A tyrosine stands on a helix of the target, a flavodoxin family protein from Succinatimonas hippei, one turn beyond a patch of leucines flanked by lysines. Facing this surface is a helical minibinder of 64 residues. Every structure and binding outcome here is a computational prediction, and none comes from an assay.

The target's sequence: MKSLVLVSSKTGNTYKIARYVQKGFGCGCDLKRTTEKYDLSAYDTVLVGFWLDSGHVDNDSLSVLKSLYYKKVGIFGTLGGDPQSEAAAKVMQSAIAALKEGHRGNRLLGTFWVQGKISKQVLNLMYEKFPGLKEDPKHVERIAKAAVHPDAADRLKALLKAQYWQEKALKIKARG

The starting binder's sequence: MSESEEELKKRLKKALKRARKAYKKNPEEFNEAWQVFERFVREHNLSPEQFVNALETMLDVLEE

This is the structural model for those sequences.
Amino acid sequence: MKSLVLVSSKTGNTYKIARYVQKGFGCGCDLKRTTEKYDLSAYDTVLVGFWLDSGHVDNDSLSVLKSLYYKKVGIFGTLGGDPQSEAAAKVMQSAIAALKEGHRGNRLLGTFWVQGKISKQVLNLMYEKFPGLKEDPKHVERIAKAAVHPDAADRLKALLKAQYWQEKALKIKARG
Amino acid sequence: MSESEEELKKRLKKALKRARKAYKKNPEEFNEAWQVFERFVREHNLSPEQFVNALETMLDVLEE
Repeated sequence: MKSLVLVSSKTGNTYKIARYVQKGFGCGCDLKRTTEKYDLSAYDTVLVGFWLDSGHVDNDSLSVLKSLYYKKVGIFGTLGGDPQSEAAAKVMQSAIAALKEGHRGNRLLGTFWVQGKISKQVLNLMYEKFPGLKEDPKHVERIAKAAVHPDAADRLKALLKAQYWQEKALKIKARG
Repeated sequence: MSESEEELKKRLKKALKRARKAYKKNPEEFNEAWQVFERFVREHNLSPEQFVNALETMLDVLEE
């Protein structure tokens, strides 16, 4: 089994998670950004990490997902909002749909979200609605903790999901 | 085999001792990690070995 974590990341949040996905998957799993040179034909398993670009899967990740043929694929993303929200679910479903488009023989290993730090755009909207929040000691502490990402819970989630995906991938026969 | 099961029981006993130490060190961080672990266990049909592996992974993270 040859595996690659292929990650699109604007601020580095998704790339940091991708390193733990690589570690948890193990077995010499490679890690590359979508901006690097890579050869998908070298891999039977591809783990795709994406970021939200204006509420949607970023274009690099969509292109990757639509270009995969006969791969075992895991998909993960980072977001600042609630990963249990209907909006988060719709975004992840669009990533899955991009993978399944055209019946290209791909097998989905699973998906997960990691909640990252809240974007400055979202923070500015929150401060506009709730001006006192910026000075609230509990909020300030929460933002400071978020700036030290990934935290232990984020790291654990990525490690456990990747370990499970690796075991699942071993049970799936490869197709040429 | 029964020997493999006995080894898993020993690993589990050791992991529970590590868990108590990790909790005392940082209860908030432990509780957050435990919620991730518990949800992972609920969402997947883990073998006994997979369960112990996951628990040890959580403790490795908390001990860093």

Mutations always refer to the binder. Each mutant is built on and compared with the incumbent, the best design so far, and its mutations are kept only if it takes over.

Say we engineer N53L into the binder's third helix, where Asn53 has no stable contact with the target. Gain, loss, or no real change? A large predicted loss. The model cannot place the mutant reliably on the target, and with no contact to lose, the cause is unclear.

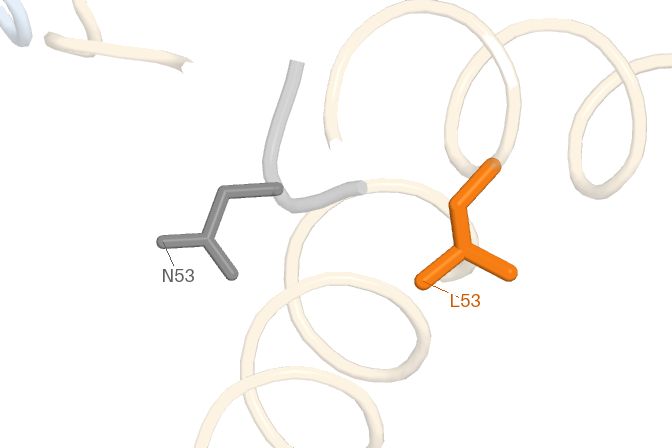
Close-up of N53L, with the old side chain gray and the new one orange; target residues, blue in these views, are too distant to appear here. The close-ups each come from a single predicted structure, whose polar contacts are dashed; the text goes by what most predictions agree on, which may be fewer bonds.

The binder's Phe40 rests on target Leu160 and Tyr164, Ala54 grazes Leu160, and Leu62 makes no lasting contact. Is a mutant with F40H, A54N and L62V worth pursuing? No, it is predicted to bind far worse, with no dependable docking. Polar groups near a leucine could be costly, but the three mutations cannot be judged separately here.

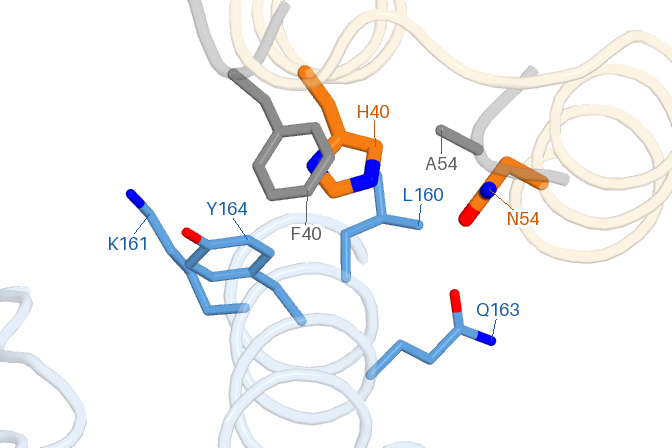
F40H and A54N with target Leu160, Lys161, Gln163 and Tyr164.

In the binder's second helix, Glu32 lies near the like-charged target Asp151. Is E32L better, worse, or the same for binding? Worse, by prediction. The leucine only brushes target Ala153, so removing an apparent repulsion may simply leave a greasy side chain with little to cover.

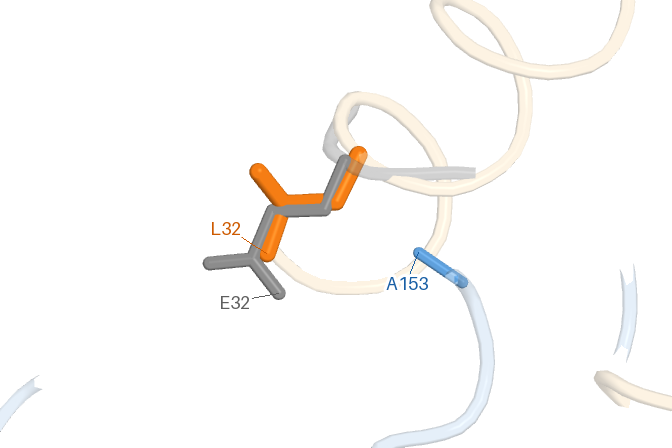
E32L with target Ala153.

Binder Phe37 lightly touches target Leu156 and Leu160. Does F37L improve binding? No, predicted binding falls. Leu37 just reaches Leu160, while binder Leu46 comes off target Tyr164 and binder Gln50 stops nestling against target Glu167. The ring probably braces the binder so that other residues meet the target.

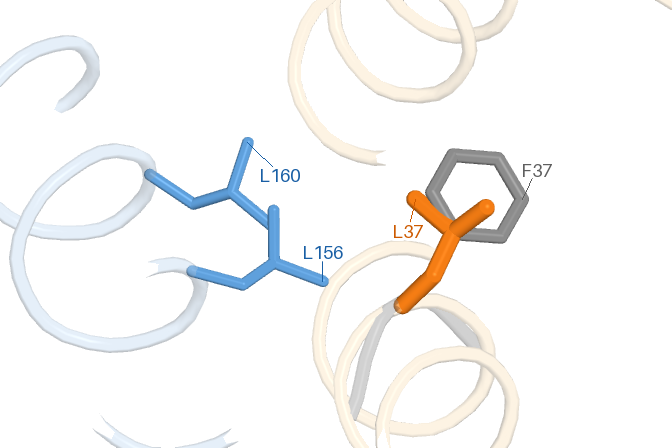
F37L with target Leu156 and Leu160.

Suppose we make T57A, where the binder's threonine lies against target Leu159 and Leu160 and hydrogen-bonds to Gln163. Gain, loss, or no real change? A large computed loss, with no trustworthy bound arrangement. Alanine lacks both the hydroxyl and some of the bulk, and either might matter.

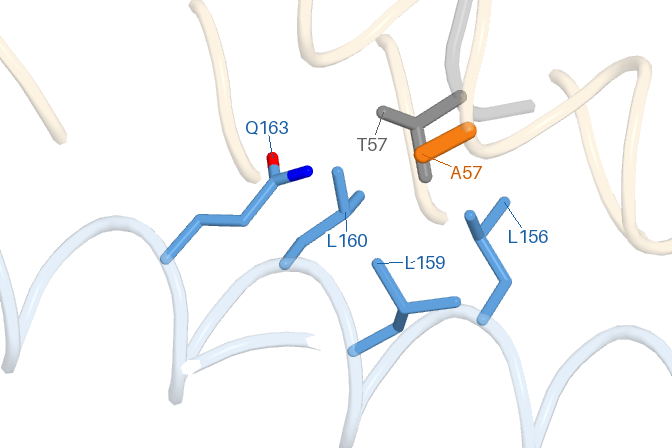
T57A with target Leu156, Leu159, Leu160 and Gln163.

Binder Glu28 forms a salt bridge with target Lys145, Ala33 skims Leu156, and Leu46 leans on Tyr164. Is combining E28D, A33E and L46T worthwhile? No, modelled binding is far worse and the placement becomes uncertain. A charge beside Leu156 is a plausible culprit, though nothing singles it out.

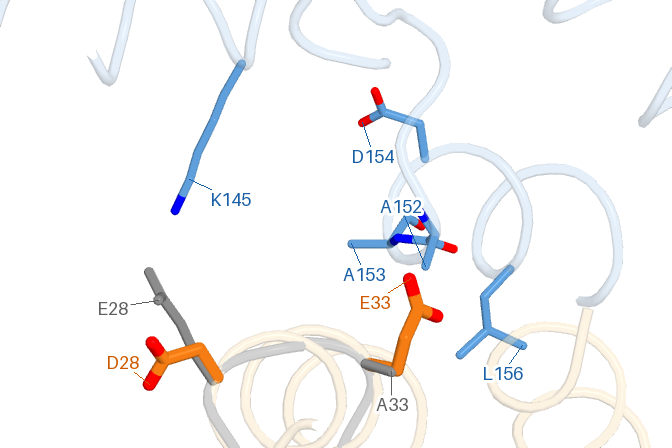
A33E and E28D with target Lys145, Ala152, Ala153, Asp154 and Leu156.

At the binder's tail, Glu64 pairs with target Lys23. Is E64P better, worse, or the same? It is predicted to be worse. Proline holds no stable contact, which suggests that the salt bridge helps secure this end.

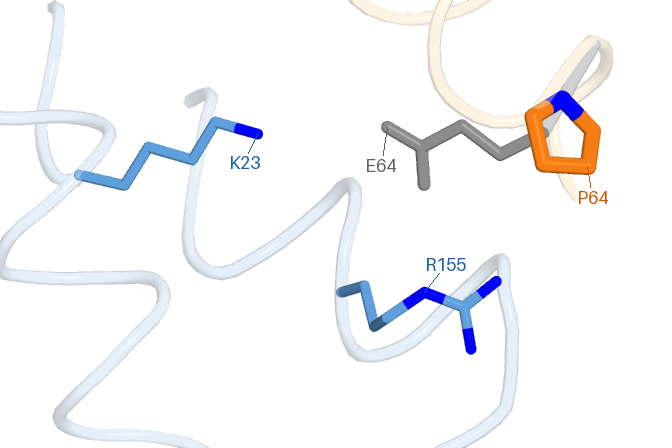
E64P with target Lys23 and Arg155.

His44, in the loop between the binder's second and third helices, sits against target Lys161 and Tyr164. Does H44L strengthen binding? No, predicted binding drops sharply. Leucine keeps Tyr164 but not Lys161, binder Glu43 loses its salt bridge to that lysine, and binder Leu46 leaves the tyrosine. The histidine seems to organize this corner.

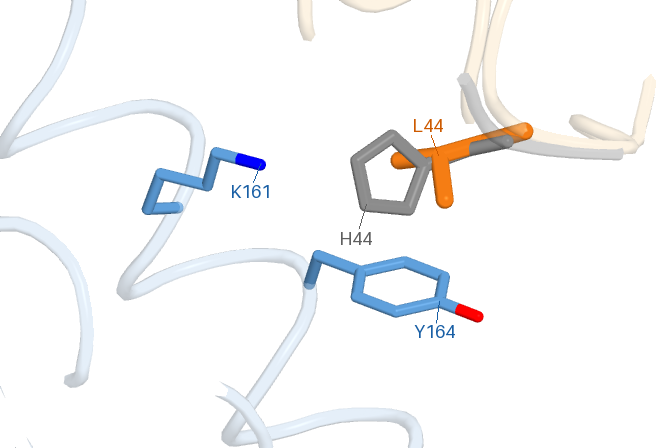
H44L with target Lys161 and Tyr164.

Say we introduce F40V, V61L and E64Q, changing the ring on target Leu160 and Tyr164, the valine on Ala152 and Leu156, and the partner of Lys23. Gain, loss, or neither? A large predicted loss, without a convincing complex. Two hydrophobic contacts change shape as a charge disappears, so the blame cannot be assigned.

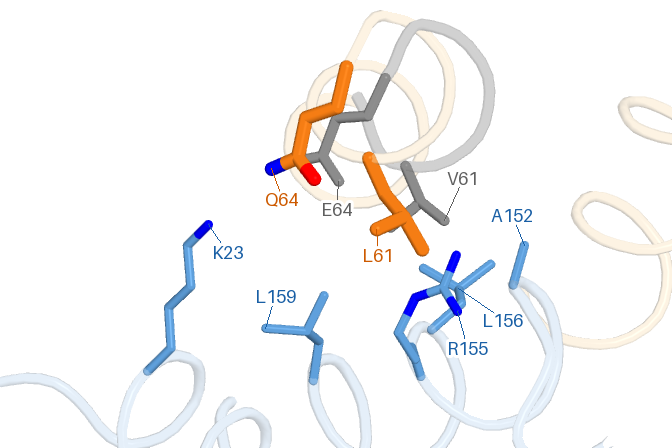
V61L and E64Q with target Lys23, Ala152, Arg155, Leu156 and Leu159.

Is E64Q alone worth pursuing, again replacing the glutamate paired with target Lys23? No, it is expected to bind worse. Glutamine is nearly the same size yet hardly reaches the lysine, pointing to the negative charge as the useful feature. The triple mutant's steeper fall suggests that F40V, V61L or both added harm.

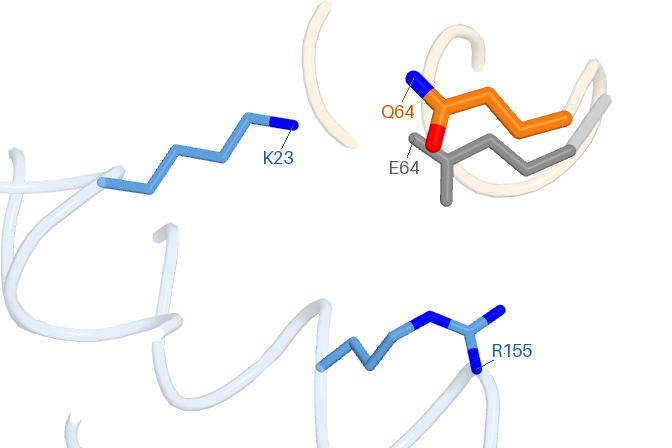
E64Q with target Lys23 and Arg155.

Binder Phe37 grazes the target's leucines, Leu46 meets Tyr164, and Val61 covers Ala152 and Leu156. Are F37L, L46M and V61W together better, worse, or the same? Far worse in the prediction, which settles on no reliable position. Tryptophan may crowd the valine's niche, but F37L was already unfavorable alone.

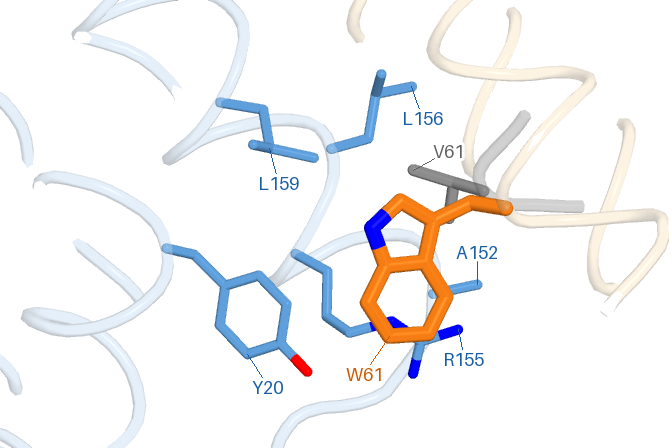
V61W with target Tyr20, Ala152, Arg155, Leu156 and Leu159.

Glu38, in the binder's second helix, has no persistent partner on the target. Does E38Q help? Yes, predicted binding goes up, and this mutant becomes the incumbent. Gln38 has no persistent partner either, so the contacts do not explain the gain.

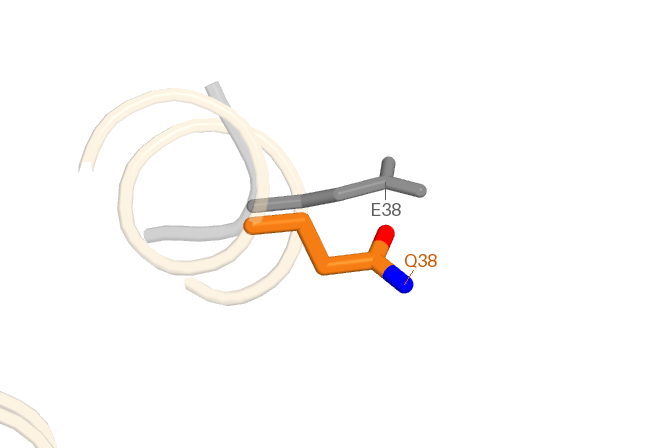
E38Q, with no target residue near enough to draw.

In this incumbent, Arg39 brushes target Gln84, Ala54 skims Leu160, and Glu64 bridges to both Lys23 and Arg155. Say we add R39W, A54E and E64R. Gain, loss, or no real change? A large modelled loss, and the docking is no longer credible. Arginine facing positive charges should be repelled, although the other mutations may contribute.

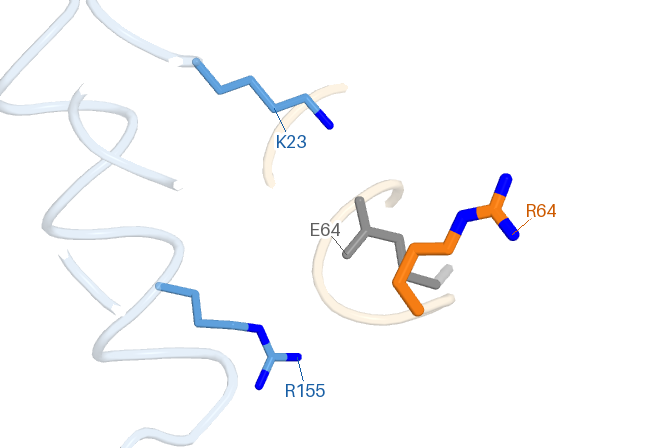
E64R with target Lys23 and Arg155.

Binder Val36 fits against target Ala153, Leu156 and Lys157. Is V36I worth pursuing? No, it is predicted to bind far worse. Isoleucine meets the same residues, but binder Glu29 loses its contact with target Ala152. One extra carbon in a snug site may be enough to lever the helix away.

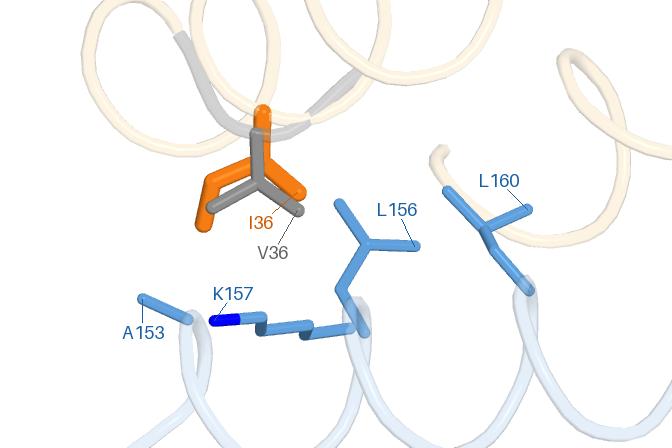
V36I with target Ala153, Leu156, Lys157 and Leu160.

Is F40H on its own better, worse, or the same, given that the phenylalanine contacts target Leu160 and Tyr164? Better, by prediction, and it joins E38Q in the incumbent. His40 stays on Leu160 and gives up Tyr164. A smaller, more polar ring may suit a spot bordered by lysines, though the contacts show no gain. The earlier loss with F40H probably came from its companion mutations or its different background.

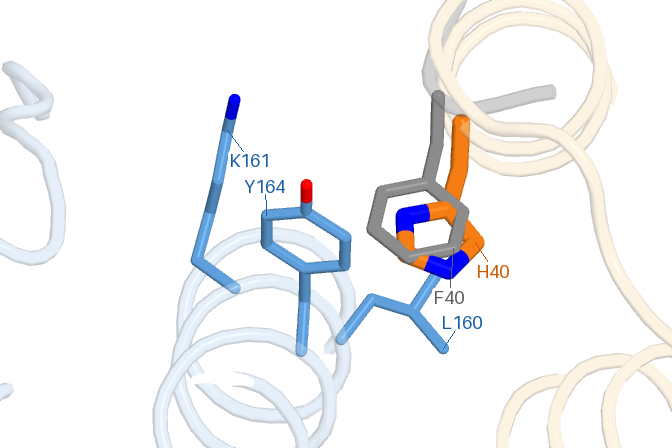
F40H with target Leu160, Lys161 and Tyr164.

Binder Glu3, in the first helix, and Asn53 make no stable contacts, while Thr57 touches target Leu156, Leu159 and Leu160 and hydrogen-bonds to Gln163. Do E3L, N53L and T57S together improve binding? Yes, predicted binding rises, and all three are carried forward.

Leu3 stays clear of the target, Leu53 settles against Gln163, and Ser57 keeps Leu159 and the hydrogen bond. Binder Glu64 now lies against target Tyr20 and hydrogen-bonds to it, while binder Gln50 loses its close packing with target Glu167. No mutation can take sole credit. Since N53L alone fared so poorly, the smaller serine or the earlier changes may make room for it. Serine also keeps the hydroxyl that alanine lacked, hinting that this group matters more than bulk.

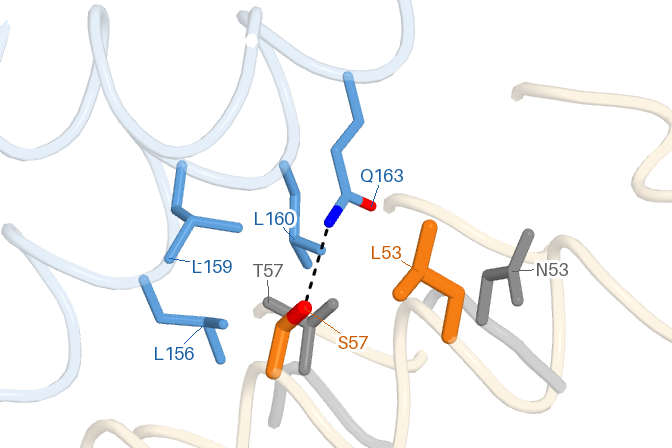
T57S and N53L with target Leu156, Leu159, Leu160 and Gln163.

Say we make E28D, now that binder Glu28 no longer has a regular partner on the target. Gain, loss, or no real change? No real change is predicted, so the incumbent stays. Asp28 is likewise unengaged, and shortening a free side chain while keeping its charge would be expected to do little.

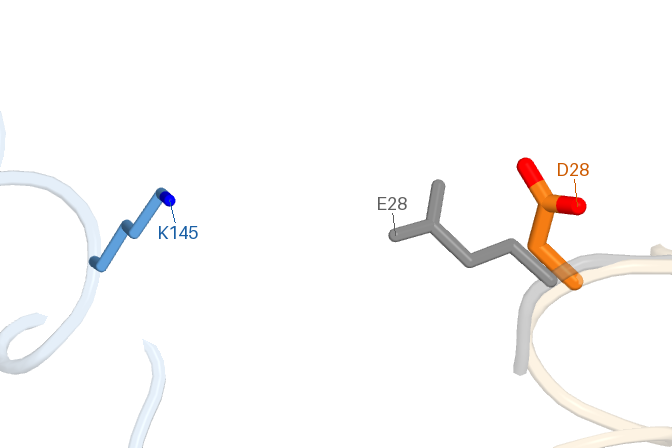
E28D with target Lys145.

The best design overall carries E3L, E38Q, F40H, N53L and T57S. It is predicted to bind far better than the start, and its modelled interface is confident.

Its sequence: MSLSEEELKKRLKKALKRARKAYKKNPEEFNEAWQVFQRHVREHNLSPEQFVLALESMLDVLEE

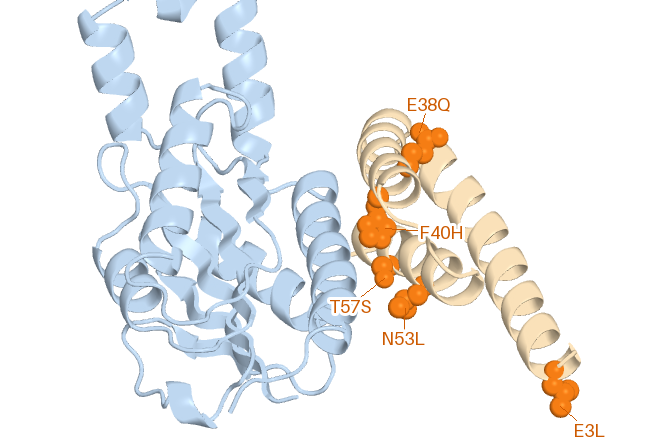
The whole final complex, with the target pale blue, the binder pale orange, and side chains that differ from the start as orange spheres.

So what does this target want? The predictions favor closely fitted hydrophobic side chains around its Leu156, supplied by binder Val36, Met58 and Val61, with Phe37 apparently supporting them. They favor histidine at binder position 40 over target Leu160, and at position 44 against Tyr164. Position 57 does best with a small hydroxyl-bearing residue that can hydrogen-bond to Gln163, and leucine at 53 is favored only in the company of the other accepted mutations.

Around the rim, the predictions favor acidic partners for the target's basic residues: binder Glu43 for Lys161, and Glu64 near Tyr20, Lys23 and Arg155. Binder Gln50 adds a hydrogen bond to target Glu167, and Gln38 is preferred for reasons the contacts leave open.

They disfavor enlarging Val36, removing the hydroxyl at 57 or the negative charge at 64, and putting leucine at 32, 37 or 44. Charged or polar replacements for Ala33 and Ala54, and larger ones for Val61, also deserve caution, though these appeared only in combinations.